# Mutating an antibody Fv against a bacterial CopG family transcriptional regulator

The starting design is an antibody Fv whose loops sit across a helix and a strand of a bacterial CopG family transcriptional regulator.

Target: MSDKRLGVIGIVVENRDAVPQVNQVLSNHASMIIGRMGLPYRQKDLAVIALIVDGNTDELGALTGKLGNISGVTVKSALTKGS

Starting design: VH: QVQLQESGPGLVKPSETLSLTCTVSGGSISSGGYLWGWIRQPPGKGLEWIGSIGSDFMIDYNPSLKSRVTISVDTSKNQFSLKMNSMTAADTAVYYCARGGDATGGGFDNWNGIFFDYWGQGTLVTVSS VL: QSALTQPPSVSGAPGQRVAISCTGSSANFELSNNFHWYQQLPRTAPKLLIYGNNKRPSGVPDRFSGSQSGTSASLVITGLQPEDEADYFCQSIIIRKQLIVFGTGTKVTVL

Predicted structure:
Amino acid sequence: MSDKRLGVIGIVVENRDAVPQVNQVLSNHASMIIGRMGLPYRQKDLAVIALIVDGNTDELGALTGKLGNISGVTVKSALTKGS
Amino acid sequence: QVQLQESGPGLVKPSETLSLTCTVSGGSISSGGYLWGWIRQPPGKGLEWIGSIGSDFMIDYNPSLKSRVTISVDTSKNQFSLKMNSMTAADTAVYYCARGGDATGGGFDNWNGIFFDYWGQGTLVTVSS
Amino acid sequence: QSALTQPPSVSGAPGQRVAISCTGSSANFELSNNFHWYQQLPRTAPKLLIYGNNKRPSGVPDRFSGSQSGTSASLVITGLQPEDEADYFCQSIIIRKQLIVFGTGTKVTVL
Repeated sequence: MSDKRLGVIGIVVENRDAVPQVNQVLSNHASMIIGRMGLPYRQKDLAVIALIVDGNTDELGALTGKLGNISGVTVKSALTKGS
Repeated sequence: QVQLQESGPGLVKPSETLSLTCTVSGGSISSGGYLWGWIRQPPGKGLEWIGSIGSDFMIDYNPSLKSRVTISVDTSKNQFSLKMNSMTAADTAVYYCARGGDATGGGFDNWNGIFFDYWGQGTLVTVSS
Repeated sequence: QSALTQPPSVSGAPGQRVAISCTGSSANFELSNNFHWYQQLPRTAPKLLIYGNNKRPSGVPDRFSGSQSGTSASLVITGLQPEDEADYFCQSIIIRKQLIVFGTGTKVTVL
């Protein structure tokens, strides 16, 4: 029985002041990140980050929860079904 | 063509802070698709990645150095910088700045397959009392 | 732990073939196209030689080739030339550590 999930997490950072907090959260959860792409969208002063992740449900929940608590950050995930 | 040039002091006393700047010309550090990194090489030895900053200003550091390294960017000057605290003799090295590309050729800061395609000339930093 | 291991040196006569191995762990294997090679001539900055296991940037002669199998990568130089005398480094990424790793380096001597 594995509670490991594979999937994607999409992150939109609408406030550049949030970037240091986002960076810290990703750094603290680096072990579950198996792919990362970033794109600045200069026309609207925002950034888009896509993660490919492999982690247990508690770890991924902590990651998405911490990101979602940052003002100016939107996060959505699409993960494989577990059990 | 993109060019990178390191600038900063060549001599640092033990326990002091190293401060280096990389000036980028022929391209913008705020364009997507590239990481901007610092790499060092002790004399006669191999290469060690210190850290990198993406065009989205997300920063990654070598875990072994993270506690004493800060990378920053000044987009108005098209420069990125390295500060390294608590220097010791073991930190004597040639310091390079470099541009990190990706194997997919996309316009994203793509960590999946980063390689360094343009390098500065390097600057020797000696830590000596 | 995360080191990429290379032989310290290899040598060959002009025109011969030399091969340089770069051996990592399963962590280096998780990404596709994850091994890159650099040539460093004496007292110069490294220069990208091979990227994505086997691709040559513009200006790199086709006598340089790369490959990967499992957790090991290889750089092959055919038709060895005197100007190929240099240090060669492999590089990969351990994505789960956000860590870029260089190999220990190989000195190529042309006899």

Numbering is sequential along each chain. Binder residues are marked VH or VL, and unmarked residues belong to the target. CDR-H2 meets the helical face around Asn23 and reaches Arg36, CDR-H3 runs along the strand from Gly35 to Leu39, and CDR-L3 lies near Ser31, Ile34 and Asp54.

All structures and binding effects here are computed, not observed. Each round mutates the incumbent, the best design so far, and is compared with it.

## 1. VH M58W

VH Met58 packs against Val22, Asn23 and Ile49. Carrying M58W, the binder is predicted to bind less readily. No reliable pose emerges, so crowding by the rigid indole is only a possible cause.

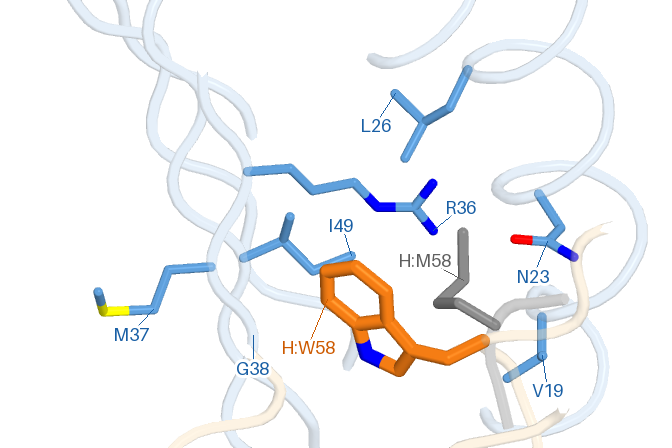
VH M58W near Asn23, Leu26 and Ile49, with the old side chain gray, the new one orange and target residues blue. The close-ups each come from a single predicted structure, whose polar contacts are dashed; the text counts only contacts that most of the models share.

## 2. VH I59T and F108A

VH Ile59 hydrogen-bonds to Asn23 through its backbone, and VH Phe108 rests on Met37 and Leu39. Together, the mutations leave predicted binding essentially unchanged. VH Thr59 adds a hydrogen bond to Asn23, VH Ala108 keeps only Met37, and VH Asn112 loses its bond to the Arg36 backbone. Gains and losses may cancel, and neither mutation is kept.

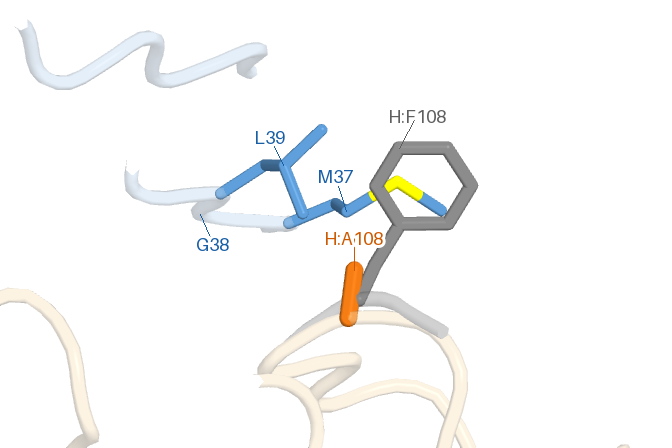
VH F108A beside Met37, Gly38 and Leu39.

## 3. VH T104S and F108G

VH Thr104 has no lasting target contact, while VH Phe108 lies against Met37 and Leu39. Once both are mutated, the binder is expected to grip more tightly than the incumbent, which it replaces. Neither new residue touches the target consistently, though VH Asp56 now meets Gly38. Glycine may let the loop relax, but the contacts do not explain the gain, and neither mutation can be credited alone.

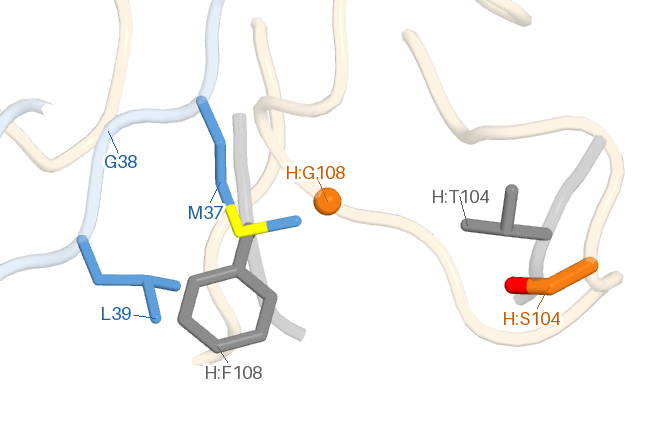
VH F108G and T104S, with Met37, Gly38 and Leu39.

## 4. VH M58W

In the new incumbent, VH Met58 touches Val22, Asn23, Leu26 and Ile49. With M58W in place, predicted binding falls. The tryptophan reaches Val13 and Val19 but leaves Leu26, and VH Phe57 loses Arg16. The larger ring seems to fit only by disturbing its neighbors.

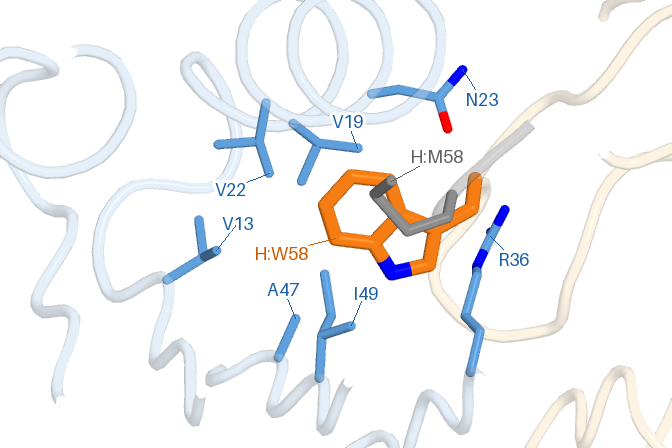
VH M58W among Val13, Val19, Val22, Asn23 and Ile49.

## 5. VH N112Y and VL R96Y

VH Asn112 hydrogen-bonds to the Ile34 backbone. VL Arg96 bonds to the Ser31 backbone, packs against Ser31 and Ile34, and forms a salt bridge with Asp54. The double mutant is predicted to bind far less readily. It has no dependable pose; lost polar contacts at either position could be responsible.

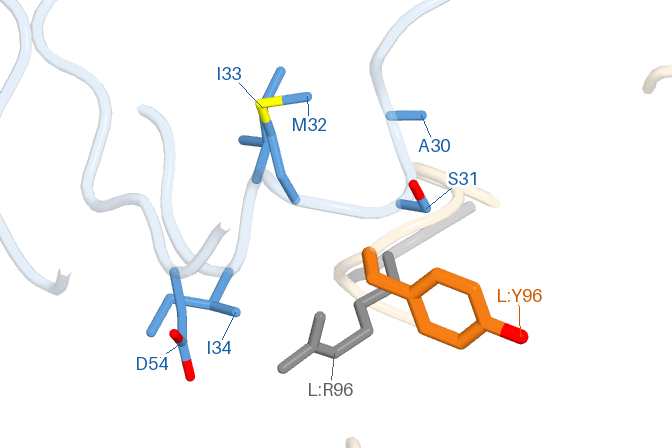
VL R96Y near Ser31, Ile34 and Asp54.

## 6. VH D109L and W111E

VH Asp109 contacts Gly38, and VH Trp111 lies against Arg36 while pairing with it backbone to backbone. These mutations greatly hurt modelled binding. Neither replacement holds a contact, and VH Asn110 and Asn112 lose theirs. CDR-H3 appears to come away from the strand, although the responsible mutation is not isolated.

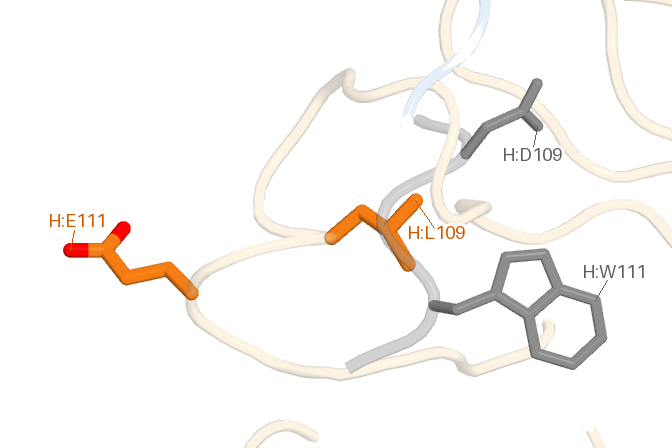
VH D109L and W111E, with the old binder laid onto the new pose and no target residue close enough to draw.

## 7. VL R96Y

VL Arg96, which contacts Ser31, Ile34 and Asp54, now changes alone. Once it becomes tyrosine, the expected grip is much looser than the incumbent's. Again no pose is trustworthy. This mutation suffices for a loss like that in round 5, probably because tyrosine cannot supply the positive charge that Asp54 pairs with.

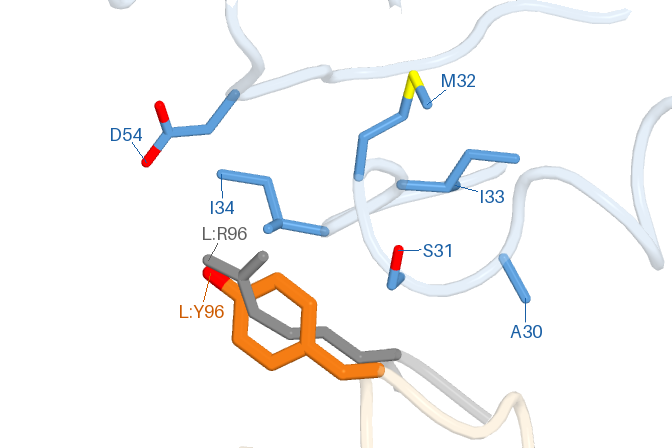
VL R96Y with Ser31, Ile34 and Asp54.

## 8. VH D56E and VL I95Q

VH Asp56 touches Gly38, and VL Ile95 touches Ile34. With both mutations in place, predicted binding stays about level. Both contacts survive and the longer glutamate reaches Ala47, but packing on Arg16, Val22 and Met37 is lost elsewhere. These positions seem tolerant, and the incumbent stays.

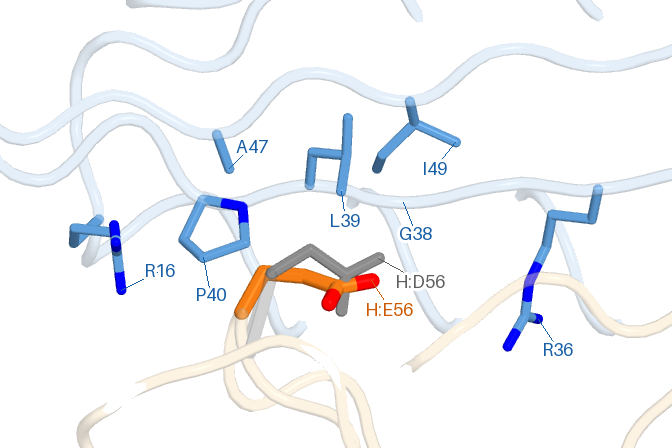
VH D56E near Gly38, Pro40 and Ala47.

## 9. VH D60W

VH Asp60 forms a salt bridge with Arg36. Bearing D60W, the binder is predicted to bind much less readily. Tryptophan lies against Arg36 without balancing its charge, and VL Gln98 loses its hydrogen bond to the same arginine. Packing is apparently a poor substitute for this polar arrangement.

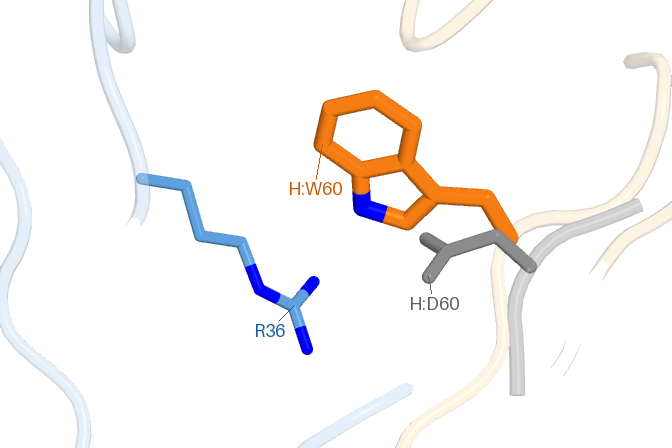
VH D60W beside Arg36.

## 10. VH M58K and VL Q98E

VH Met58 occupies the largely nonpolar patch around Leu26 and Ile49, and VL Gln98 hydrogen-bonds to Arg36. The pair severely harms computed binding. No credible pose results. Burying a charged lysine in that patch is a plausible cost, but the glutamate's share is unknown.

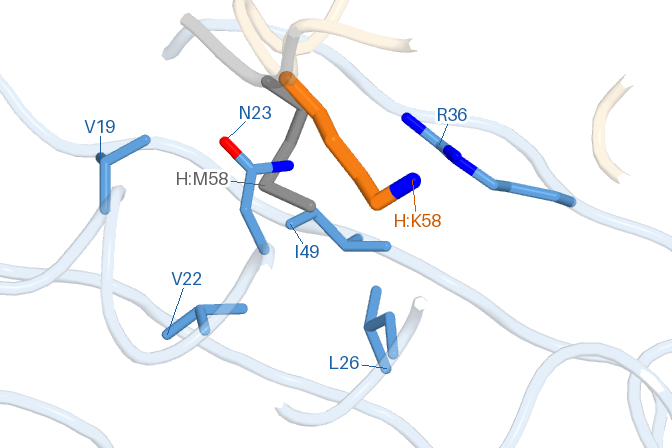
VH M58K near Val22, Leu26 and Ile49, with the variant laid onto the earlier design's pose.

## 11. VH F57I

VH Phe57 rests against Arg16. After F57I, the binder is expected to hold the target more loosely than the incumbent does. Isoleucine instead touches Gly38, Leu39, Pro40, Ala47 and Ile49, and VH Asp56 pairs with Arg16, but VH Ile59 loses its backbone bond to Asn23. The loop seems to shift at a cost that the new contacts do not repay.

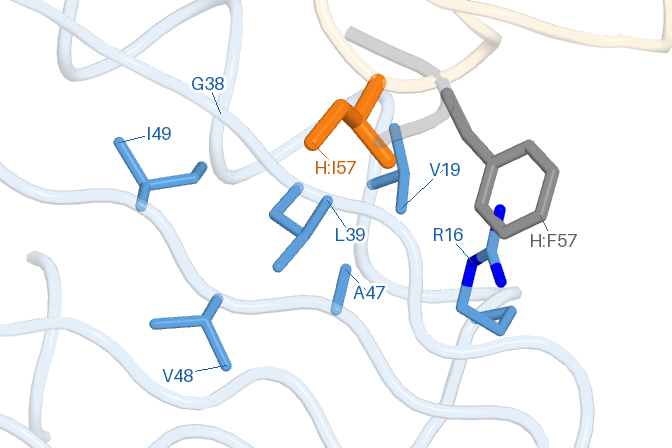
VH F57I among Arg16, Leu39, Ala47 and Ile49.

## 12. VH D109Y

VH Asp109 sits against Gly38. With D109Y in place, predicted binding rises, and this design becomes the incumbent. Tyrosine keeps that contact and restores a backbone-to-backbone hydrogen bond with Gly38 that the starting design had, while Val22 and Met37 contacts lapse elsewhere. Because the bond uses the main chain, the ring may help indirectly, by favoring an extended loop shape.

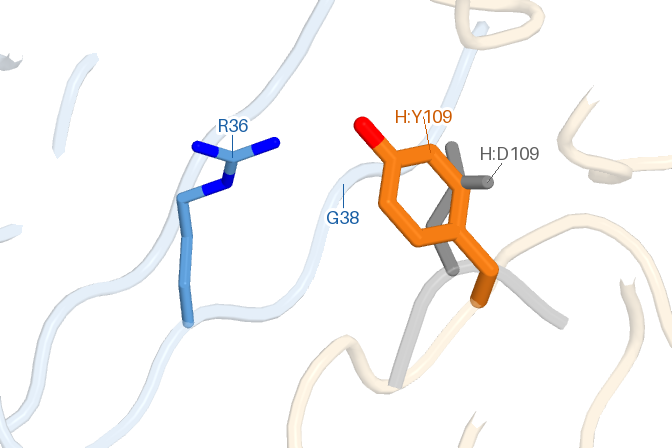
VH D109Y beside Arg36 and Gly38.

## 13. VH M58Y and W111Q

VH Met58 contacts Asn23, Leu26 and Ile49, and VH Trp111 pairs with and packs against Arg36. So mutated, the binder is predicted to bind far less readily. Glutamine retains the Arg36 contacts, while tyrosine trades Ile49 for Arg36. Backbone bonds to Asn23, Gly38 and Arg42 disappear, suggesting a wider disturbance that cannot be assigned to either mutation.

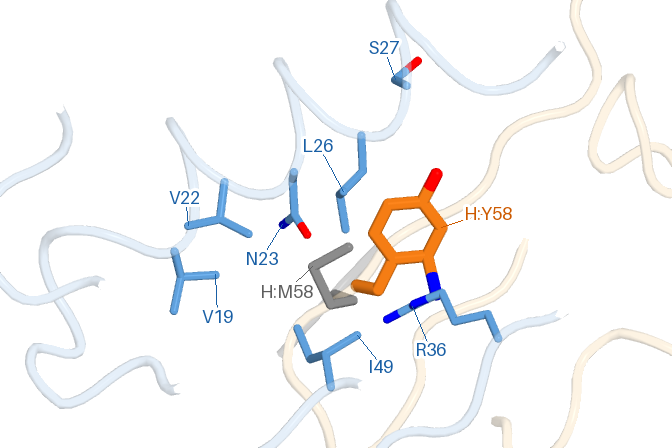
VH M58Y near Asn23, Leu26, Arg36 and Ile49.

## 14. VH G32L

VH Gly32, in CDR-H1, only grazes Pro40. G32L hurts modelled binding. Leucine packs against Pro40 and Arg42, so the contacts do not account for the decline; the loop may need glycine's backbone freedom.

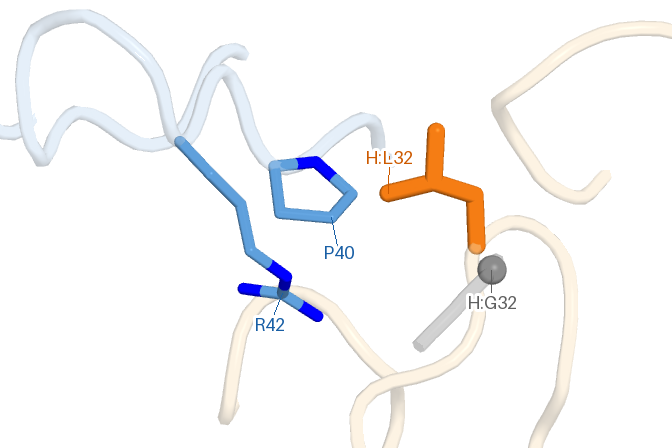
VH G32L beside Pro40 and Arg42.

## 15. VH D60I

VH Asp60 still pairs with the charge of Arg36. Once D60I is made, the expected grip is far looser than the incumbent's. Isoleucine merely touches Arg36, and packing on Pro40 and Leu26 is lost elsewhere. As with tryptophan, the missing negative charge is the likely cause.

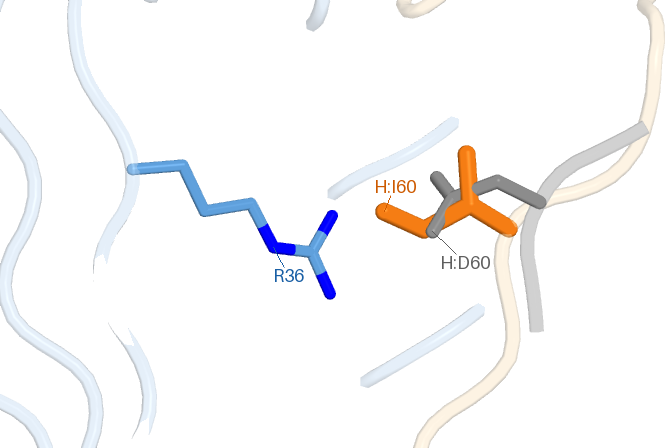
VH D60I next to Arg36.

## The best design and what the target favors

The best design comes from round 12 and carries VH T104S, F108G and D109Y. Its predicted binding is far better than that of the starting design, with moderate confidence in the interface.

Final design: VH: QVQLQESGPGLVKPSETLSLTCTVSGGSISSGGYLWGWIRQPPGKGLEWIGSIGSDFMIDYNPSLKSRVTISVDTSKNQFSLKMNSMTAADTAVYYCARGGDASGGGGYNWNGIFFDYWGQGTLVTVSS VL: QSALTQPPSVSGAPGQRVAISCTGSSANFELSNNFHWYQQLPRTAPKLLIYGNNKRPSGVPDRFSGSQSGTSASLVITGLQPEDEADYFCQSIIIRKQLIVFGTGTKVTVL

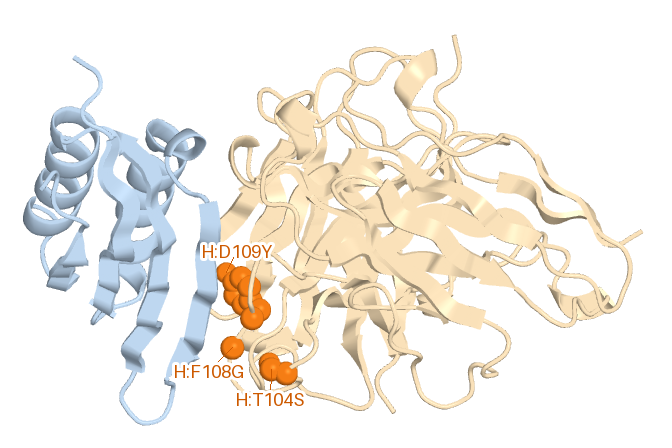
The final complex, with the target pale blue, the binder pale orange and side chains that differ from the start as orange spheres.

The predictions favor complementary charges: aspartate at VH 60 facing Arg36, and arginine at VL 96 facing Asp54. On the helical side, they favor a flexible, nonpolar methionine at VH 58 against Leu26 and Ile49, with phenylalanine at VH 57 against Arg16.

Along the strand, they favor backbone pairing by VH Tyr109 with Gly38 and by VH Trp111 with Arg36, although that tryptophan is never mutated alone. VH 108 needs no large side chain, and glycine serves there alongside VH Ser104.

The predictions argue against replacing either salt bridge with uncharged bulk, putting tryptophan at VH 58, or enlarging VH Gly32. Extra contacts alone are a poor guide, especially when they displace backbone hydrogen bonds.